# Nanobody mutations against a bacterial polyketide cyclase

Target, a bacterial polyketide cyclase: MTYETRVRIEAPPERIWAVLADVAAWPRWTASMREVTPLSGAALAAGARVRIRQPRLPAAEWEVTRWAPGRGFTWVSRNPGLTVTADHLLDPAPDGATTLTLALRHRGPLAPVLRLLTGALTRRYLALEAAGLRRAAEQGPG

Starting nanobody (numbered sequentially, not by an antibody scheme): QVQLVESGGGLVQPGRSLRLSCAASGYDEDKLFVAWYRQAPGKQRELVASIPQKKMTHYADSVKGRFTISRDNGKNTVYLQMNSLKPEDTAVYYCNVIGQQYWGQGTQVTVSS

This is the structural model for those sequences.
């Protein structure tokens, strides 16, 4: 099962990436995150691990599996019977704006259960993240 | 974060039964998504059985027909009834909220002649 949201952001991908790449600061602009803590040093890259706390969800460790500055990244949380993958994709538009795609997938024997029980929360959190990132990238530091 | 405590493990002969218990605190029991997991020496922790809500149960293929997961909401407890135990079932057994990466000490089950 895949959840996806797309948002047009009136900023170039480099500015959006600067906000996105500072993962420890995410709680300042999205209510979907309480804490985001890098566990593998300050600079993120493929293989880096991050602990994330979100409201109403258990804390989880995520591993970065793709890190493409200015273009997006992917991280994965692996549990017995359940793997969650989140993709963040930046597609520049000819007019200088950027299309942000956030996608989240549940895989494994527990995925249908989580979809039924947490699907609305998942959609809400993706929407909060997308809207918060758009505001932060378009308005700069407030 | 939910505190879960496993109990009921032990040493038994093949073909016998054990009943494991998982006691929960800090959560409303109607909203707990609990699963049993196990980890044999040198292997990764694996899903054994799950009982999210309203008896939507799932079992690993290796335990189907032998293991039964159930819930007693009046006691805030999830059980794993393990029948027809085999040496391959030897492991530390854990219960946890699905998706939580915080693990207790577990309870050892050893199936040996």
């Amino acid at each position: 099962m895949t959840y996806e949201t797309r948002v047009r952001i009136e900023a170039p991908p480099e500015r959006i990436w600067a906000v996105l790449a500072d993962v420890a600061a995410w709680p300042r602009w999205t209510a979907s995150m309480r804490e985001v803590t890098p566990l593998s040093g300050a600079a993120l890259a493929a293989g880096a691990r991050v602990r994330i706390r979100q409201p109403r969800l258990p804390a989880a460790e995520w591993e970065v599996t793709r890190w493409a500055p200015g273009r997006g990244f992917t991280w994965v949380s692996r549990n017995p019977g359940l793997t969650v993958t989140a993709d963040h994709l930046l597609d520049p538009a000819p007019d200088g704006a950027t299309t942000l795609t956030l996608a989240l997938r549940h895989r494994g024997p527990l995925a249908p259960v989580l979809r039924l029980l947490t699907g609305a929360l998942t959609r809400r959190y993706l929407a909060l993240e997308a809207a918060g990132l758009r505001r932060a990238a378009e308005q700069g530091p407030g | 974060q939910v505190q879960l405590v496993e109990s009921g493990g032990g040493l038994v002969q093949p073909g016998r039964s054990l009943r494991l218990s998982c006691a929960a605190s800090g959560y409303d029991e109607d909203k707990l998504f609990v699963a049993w997991y196990r980890q044999a020496p040198g292997k990764q922790r694996e899903l054994v059985a799950s009982i999210p809500q309203k008896k939507m149960t799932h079992y690993a293929d290796s335990v189907k027909g032998r293991f039964t997961i159930s819930r007693d909401n009046g006691k805030n407890t999830v059980y794993l009834q393990m029948n027809s135990l085999k040496p391959e079932d030897t492991a530390v057994y854990y219960c946890n909220v699905i998706g939580q990466q915080y693990w207790g000490q577990g309870t050892q089950v050893t199936v040996s002649s």

All structures and binding changes here were computed, and none was checked by experiment.

## 1. p.Phe33Leu and p.His58Tyr

Judged against the starting nanobody, p.Phe33Leu with p.His58Tyr conferred improved predicted binding. In CDR1, the smaller leucine still met target Leu117, and in CDR2, tyrosine replaced histidine against target Pro109. These unchanged partners did not explain the gain. This design became the template, meaning the best so far and the base for further mutations.

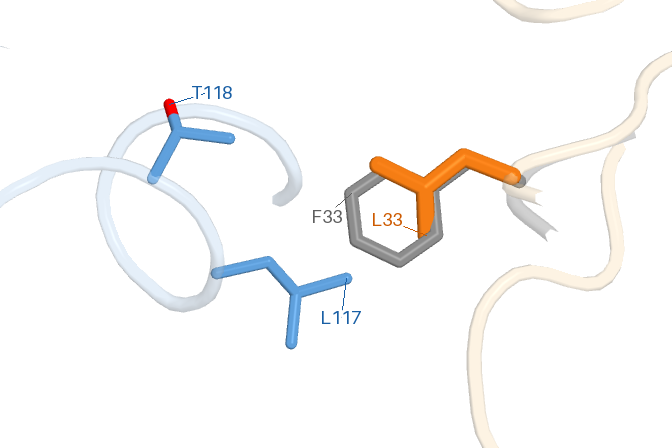
p.Phe33Leu near target Leu117 and Thr118, with the old side chain gray, the new one orange and target residues blue. Dashes in these pictures mark polar contacts in a single prediction; the discussion ignores those that don't recur across predictions.

## 2. p.Gln100Ser

Per the model, p.Gln100Ser probably left recognition of the target intact. Serine rested on target Pro58 as glutamine had, so this CDR3 position apparently did not need a long side chain. Binder Gln101 lost its hydrogen bond to target Asn79 at no evident cost. The template stayed.

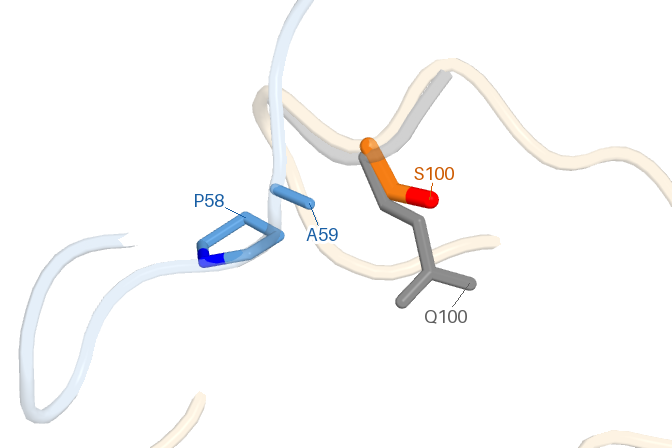
p.Gln100Ser beside target Pro58 and Ala59.

## 3. p.Pro52Leu and p.Val97Ile

Modeling suggested that p.Pro52Leu with p.Val97Ile greatly loosened binding versus the template. Binder Pro52 in CDR2 had lain against target Val113 and Leu117, while Val97 in CDR3 grazed target Pro58. Added bulk may have caused crowding, but the mutant could not be placed reliably, so the cause remained unclear. Neither mutation was kept.

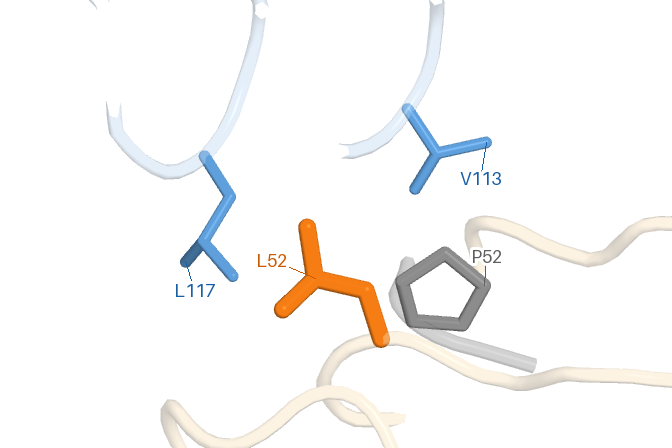
p.Pro52Leu with target Val113 and Leu117.

## 4. p.Pro52Val and p.Gln101Val

Against the template, p.Pro52Val with p.Gln101Val conferred essentially no change in predicted binding, and neither was carried forward. Binder Val52 retained proline's contacts with target Val113 and Leu117. In CDR3, Gln101 had hydrogen-bonded to target Ser77, Asn79 and the backbones of Glu61 and Arg78. Valine gave those up, stayed against target Ala60 and Glu61, and added packing and a backbone-to-backbone hydrogen bond with Ala59. Gains and losses may have canceled.

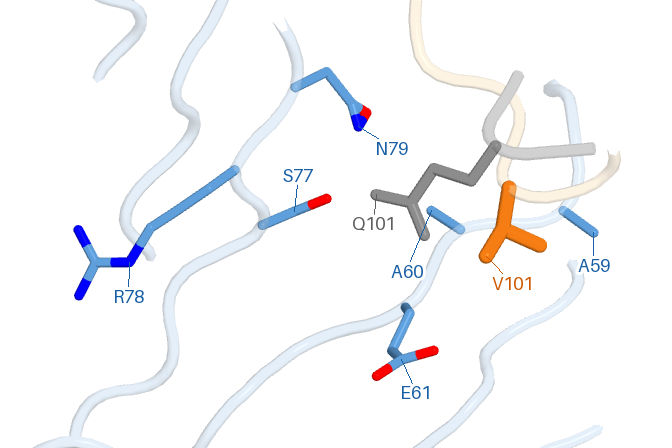
p.Gln101Val among target Ala59, Ala60, Glu61, Ser77, Arg78 and Asn79.

## 5. p.Ile98Val

According to the model, p.Ile98Val probably enhanced recognition. Isoleucine at this CDR3 position had touched target Leu110, whereas valine reached Leu82 as well. In CDR1, Lys31 gained a hydrogen bond to the backbone of target Leu117, and binder Leu32 settled onto target Leu57 and Pro58, although some packing elsewhere was lost. Trimming one carbon plausibly let the nanobody seat differently. This became the template.

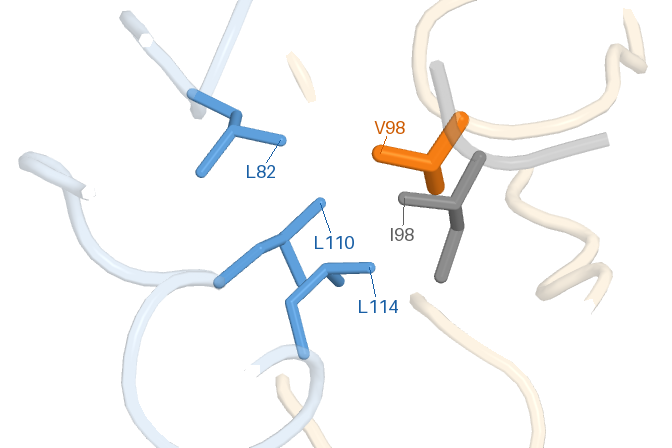
p.Ile98Val with target Leu82, Leu110 and Leu114.

## 6. p.Lys31Asn and p.Leu32Ile

The modeled complex suggested that p.Lys31Asn with p.Leu32Ile loosened binding. Binder Lys31 had lain along target Arg56, despite their like charges, and bonded to the target's Leu117 backbone. Asparagine touched only target Thr118. The branched isoleucine left target Leu57 and Pro58 and merely brushed Leu117. Either loss could have been responsible, and the template stood.

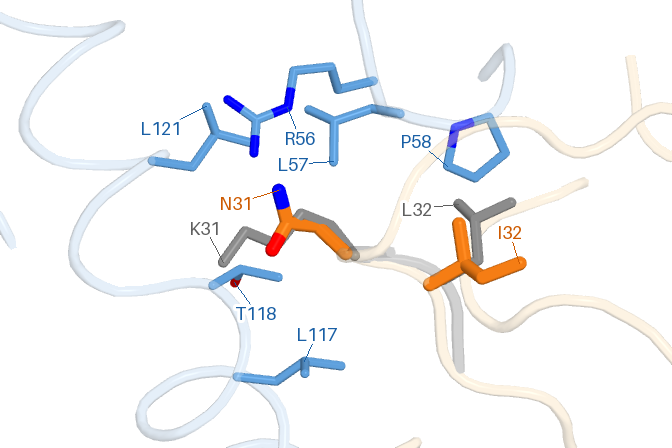
p.Lys31Asn and p.Leu32Ile near target Arg56, Leu57, Pro58, Leu117 and Thr118.

## 7. p.Met56Pro

Compared with the template, p.Met56Pro conferred sharply diminished predicted binding and was dropped. The CDR2 methionine had covered Pro112, Val113 and Leu116 on a target helix, while proline found no lasting contact. The CDR1 contacts gained in design 5 vanished too. Proline probably lacked the reach for this hydrophobic patch, and its rigid backbone may also have distorted the loop.

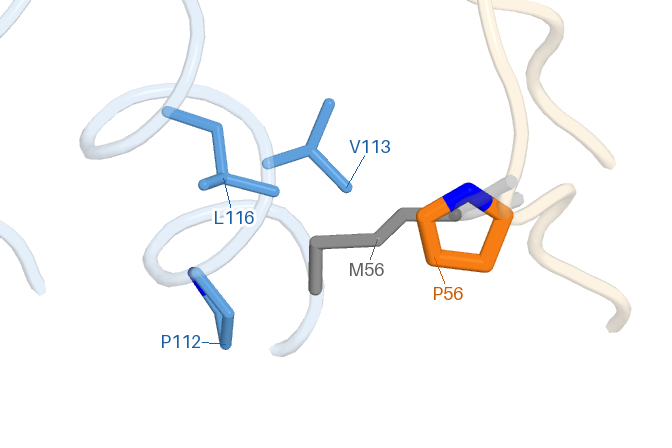
p.Met56Pro with target Pro112, Val113 and Leu116.

## 8. p.Lys31Ser and p.Met56Lys

Per the model, p.Lys31Ser with p.Met56Lys probably impaired recognition severely. Binder Ser31 hydrogen-bonded to the target backbone at Arg56 instead of Leu117. Binder Lys56 did not hold the helix, and its neighbors Gln53 and Lys54 came off target Val113 and Leu116. Lysine has methionine's length, so its charge may have suited the nonpolar patch poorly, though its effect was not isolated. The template was unchanged.

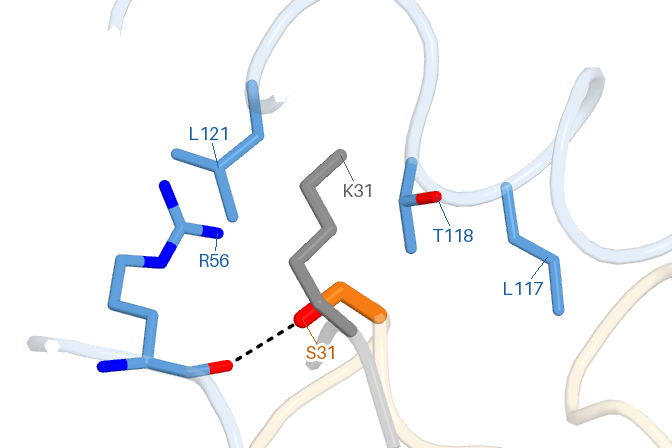
p.Lys31Ser near target Arg56, Leu117, Thr118 and Leu121.

## 9. p.Asp30Phe and p.Tyr102Lys

In the modeled complex, p.Asp30Phe with p.Tyr102Lys loosened binding, so both were discarded. Asp30 in CDR1 had formed a salt bridge with target Arg56, and phenylalanine offered no stable contact in return. Binder Lys31 and Leu32 also lost contacts. Position 102 in CDR3 engaged the target steadily in neither form, making the missing acid the likelier, though unproven, cause.

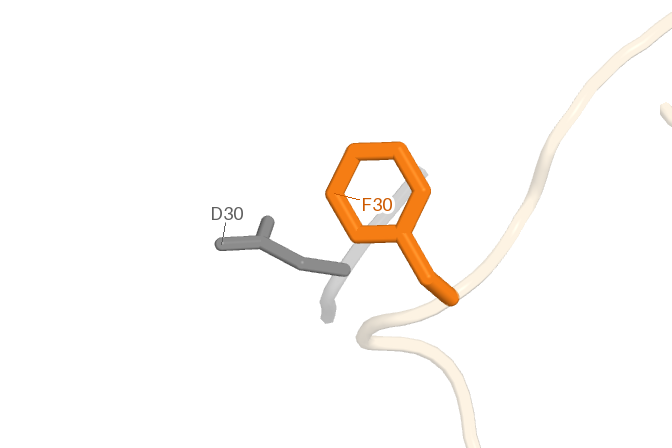
p.Asp30Phe, with the old binder laid onto the new pose and no target residue near enough to draw.

## 10. p.Lys54Gly and p.Gln100Ser

Judged against the template, p.Lys54Gly with p.Gln100Ser conferred diminished predicted binding and was not retained. Lys54 in CDR2 had leaned on target Leu116, a contact glycine could not supply, and CDR1 contacts were lost as well. Binder position 100 only skimmed target Pro58, Ala59 and Asn79 either way. Since serine there had been neutral on the earlier template, the glycine was the stronger suspect.

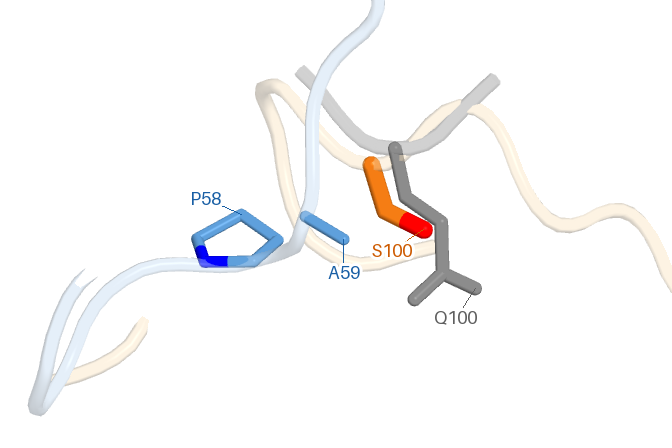
p.Gln100Ser next to target Pro58 and Ala59.

## 11. p.Gly99Lys

The model indicated that p.Gly99Lys probably impaired recognition greatly. Gly99 in CDR3 had sat in light contact with target Pro58, Ala59, Ala60 and Asn79. No trustworthy complex emerged for the mutant, so a lack of room for a long, charged side chain was only an inference. Glycine stayed.

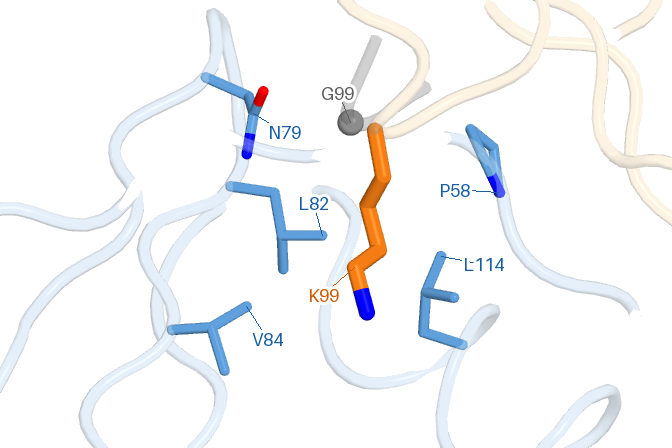
p.Gly99Lys among target Pro58, Asn79, Leu82, Val84 and Leu114.

## 12. p.Leu33His and p.Ser50Leu

Modeling suggested that p.Leu33His with p.Ser50Leu loosened binding drastically, and the template remained. Binder Leu33 had contacted target Val113, and Ser50 in CDR2 had just reached target Leu110. A polar ring against the hydrophobic helix, or extra bulk beside it, could each have hurt, but the binding mode was too uncertain to tell.

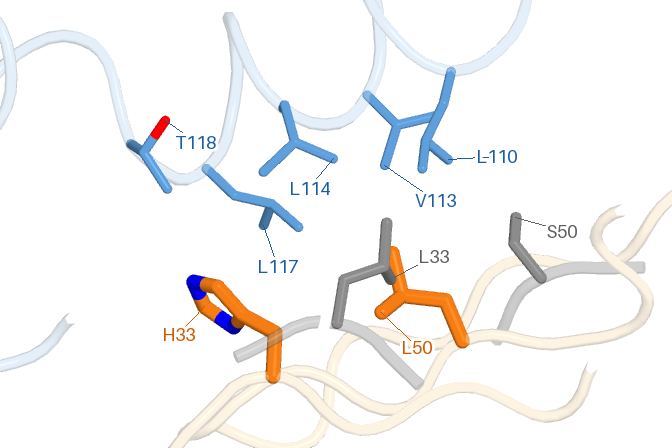
p.Leu33His and p.Ser50Leu with target Leu110, Val113, Leu114, Leu117 and Thr118.

## 13. p.Leu32Ile and p.Val98Ile

Relative to the template, p.Leu32Ile with p.Val98Ile conferred weaker predicted binding. Binder Ile32 again let go of target Leu57 and Pro58, while binder Ile98 kept target Leu110 but lost Leu82. This agreed with design 5 in favoring valine at position 98, although position 32 may have shared the cost. Neither mutation was kept.

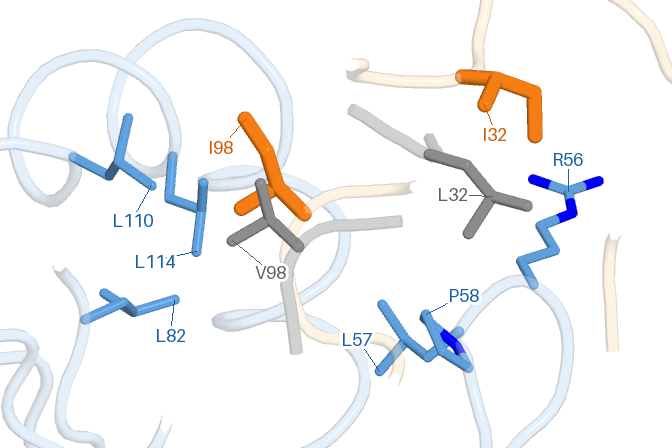
p.Val98Ile and p.Leu32Ile near target Leu57, Pro58, Leu82 and Leu110.

## 14. p.Lys31Gly and p.Met56Pro

Per the model, p.Lys31Gly with p.Met56Pro probably impaired recognition heavily. Binder Gly31 gave up the packing on target Arg56 and the bond to the target's Leu117 backbone, and binder Pro56 again missed the helix. The proline alone had caused a large drop in design 7, so the glycine's share could not be judged. The template stood.

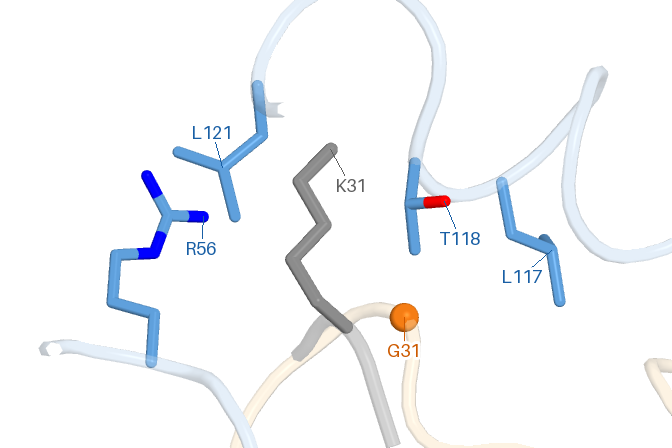
p.Lys31Gly with target Arg56, Leu117, Thr118 and Leu121.

## 15. p.Leu32His and p.Gln101Val

The modeled complex suggested that p.Leu32His with p.Gln101Val tightened binding greatly, and this design became the template. Binder His32 traded packing on target Leu57 and Pro58 for a hydrogen bond to the target's Arg56 backbone. Binder Val101 again replaced glutamine's hydrogen bonds with a backbone pairing to target Ala59, lying along Ala59, Ala60 and Glu61.

Elsewhere, binder Asp28 gained a salt bridge to target Arg56, and binder Leu33 moved from target Val113 to Leu110 and Leu114. The valine had brought no net gain in design 4, which hinted at a role for histidine, but both the template and the accompanying mutation had differed.

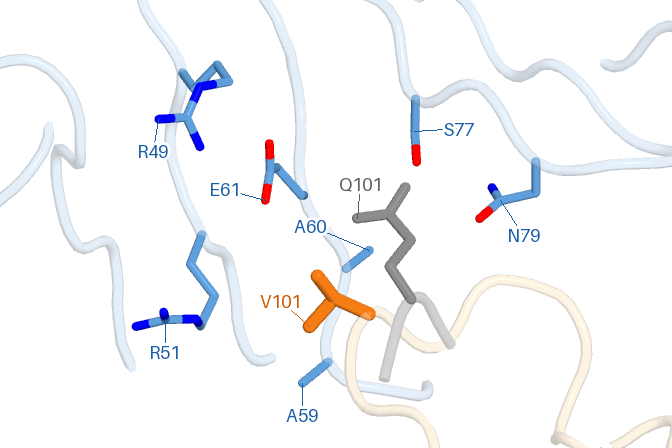
p.Gln101Val among target Arg51, Ala59, Ala60, Glu61, Ser77 and Asn79.

## 16. p.Val97Met and p.Val101Arg

Against the new template, p.Val97Met with p.Val101Arg conferred much poorer predicted binding and was dropped. Binder Met97 still touched target Pro58. Binder Arg101 kept the backbone bond and even formed a salt bridge with target Glu61, but it also lay against target Arg51, which lost its hydrogen bond to binder Tyr102. Like charges there, or bulk at binder position 97, may have outweighed the salt bridge.

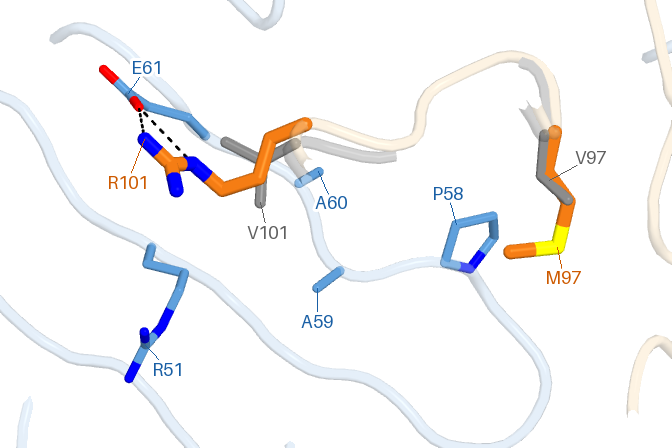
p.Val101Arg and p.Val97Met with target Arg51, Pro58, Ala59, Ala60 and Glu61.

## 17. p.Lys31Ile and p.Gly99Ile

According to the model, p.Lys31Ile with p.Gly99Ile probably impaired recognition severely. Binder Ile31 touched target Thr118 in place of Arg56, Leu117 and Leu121. Binder Ile99 gained packing on target Ala60 and Leu82, yet the salt bridge from binder Asp28 disappeared. Filling the space beside glycine may have displaced the nanobody, though losing the lysine could also have mattered. The template was retained.

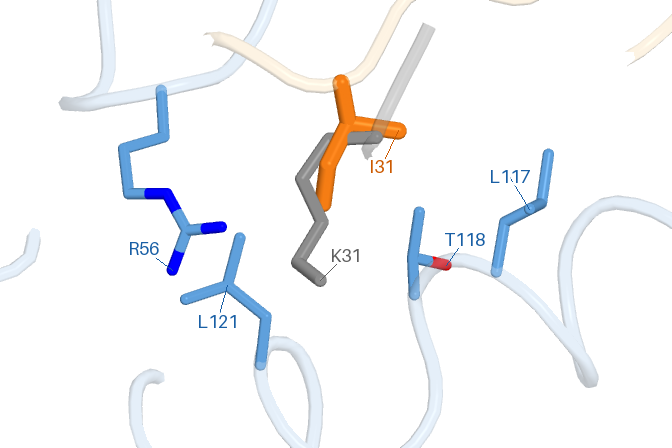
p.Lys31Ile near target Arg56, Leu117, Thr118 and Leu121.

## 18. p.Tyr58His and p.Val101Gly

The modeled complex suggested that p.Tyr58His with p.Val101Gly did not appreciably change binding, so the template stayed. Histidine covered target Pro109 and Leu110 as tyrosine had. Glycine lost valine's packing but preserved the backbone bond to target Ala59, implying that the main chain mattered more than the side chain there.

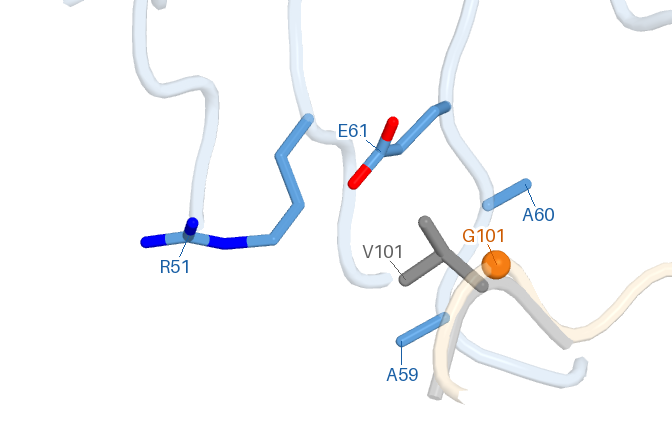
p.Val101Gly beside target Arg51, Ala59, Ala60 and Glu61.

## The best design and what the predictions favored

Design 15 was the best overall, with far better predicted binding than the start and a confidently modeled interface. It carried p.Leu32His, p.Phe33Leu, p.His58Tyr, p.Ile98Val and p.Gln101Val.

Final sequence: QVQLVESGGGLVQPGRSLRLSCAASGYDEDKHLVAWYRQAPGKQRELVASIPQKKMTYYADSVKGRFTISRDNGKNTVYLQMNSLKPEDTAVYYCNVVGQVYWGQGTQVTVSS

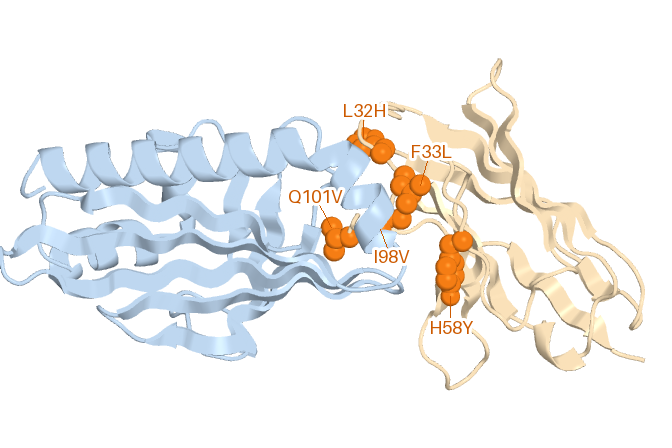
The final complex, with the target pale blue, the binder pale orange and side chains that differ from the start as orange spheres.

The predictions favored nonpolar coverage of the target from Pro109 to Leu117. On the binder, that meant a flexible, hydrophobic Met56, leucine at 33, a ring such as tyrosine or histidine at 58, and the side chains of Gln53 and Lys54. Framework Tyr37 and Leu47 covered target Pro80.

In CDR3 they favored compact residues: valine at 97 and 98, glycine at 99, and a small residue at 101 whose backbone paired with target Ala59. In CDR1 they favored polar partners around target Arg56, with an acid for its charge and binder His32 for its backbone, while binder Lys31 reached the backbone of target Leu117.

They disfavored proline at binder position 56 and lysine at 99 most clearly. Paired mutations also argued against lysine at 56, bulk at 97 or 99, isoleucine at 32, arginine at 101, and removing binder Asp30, Lys31 or Lys54.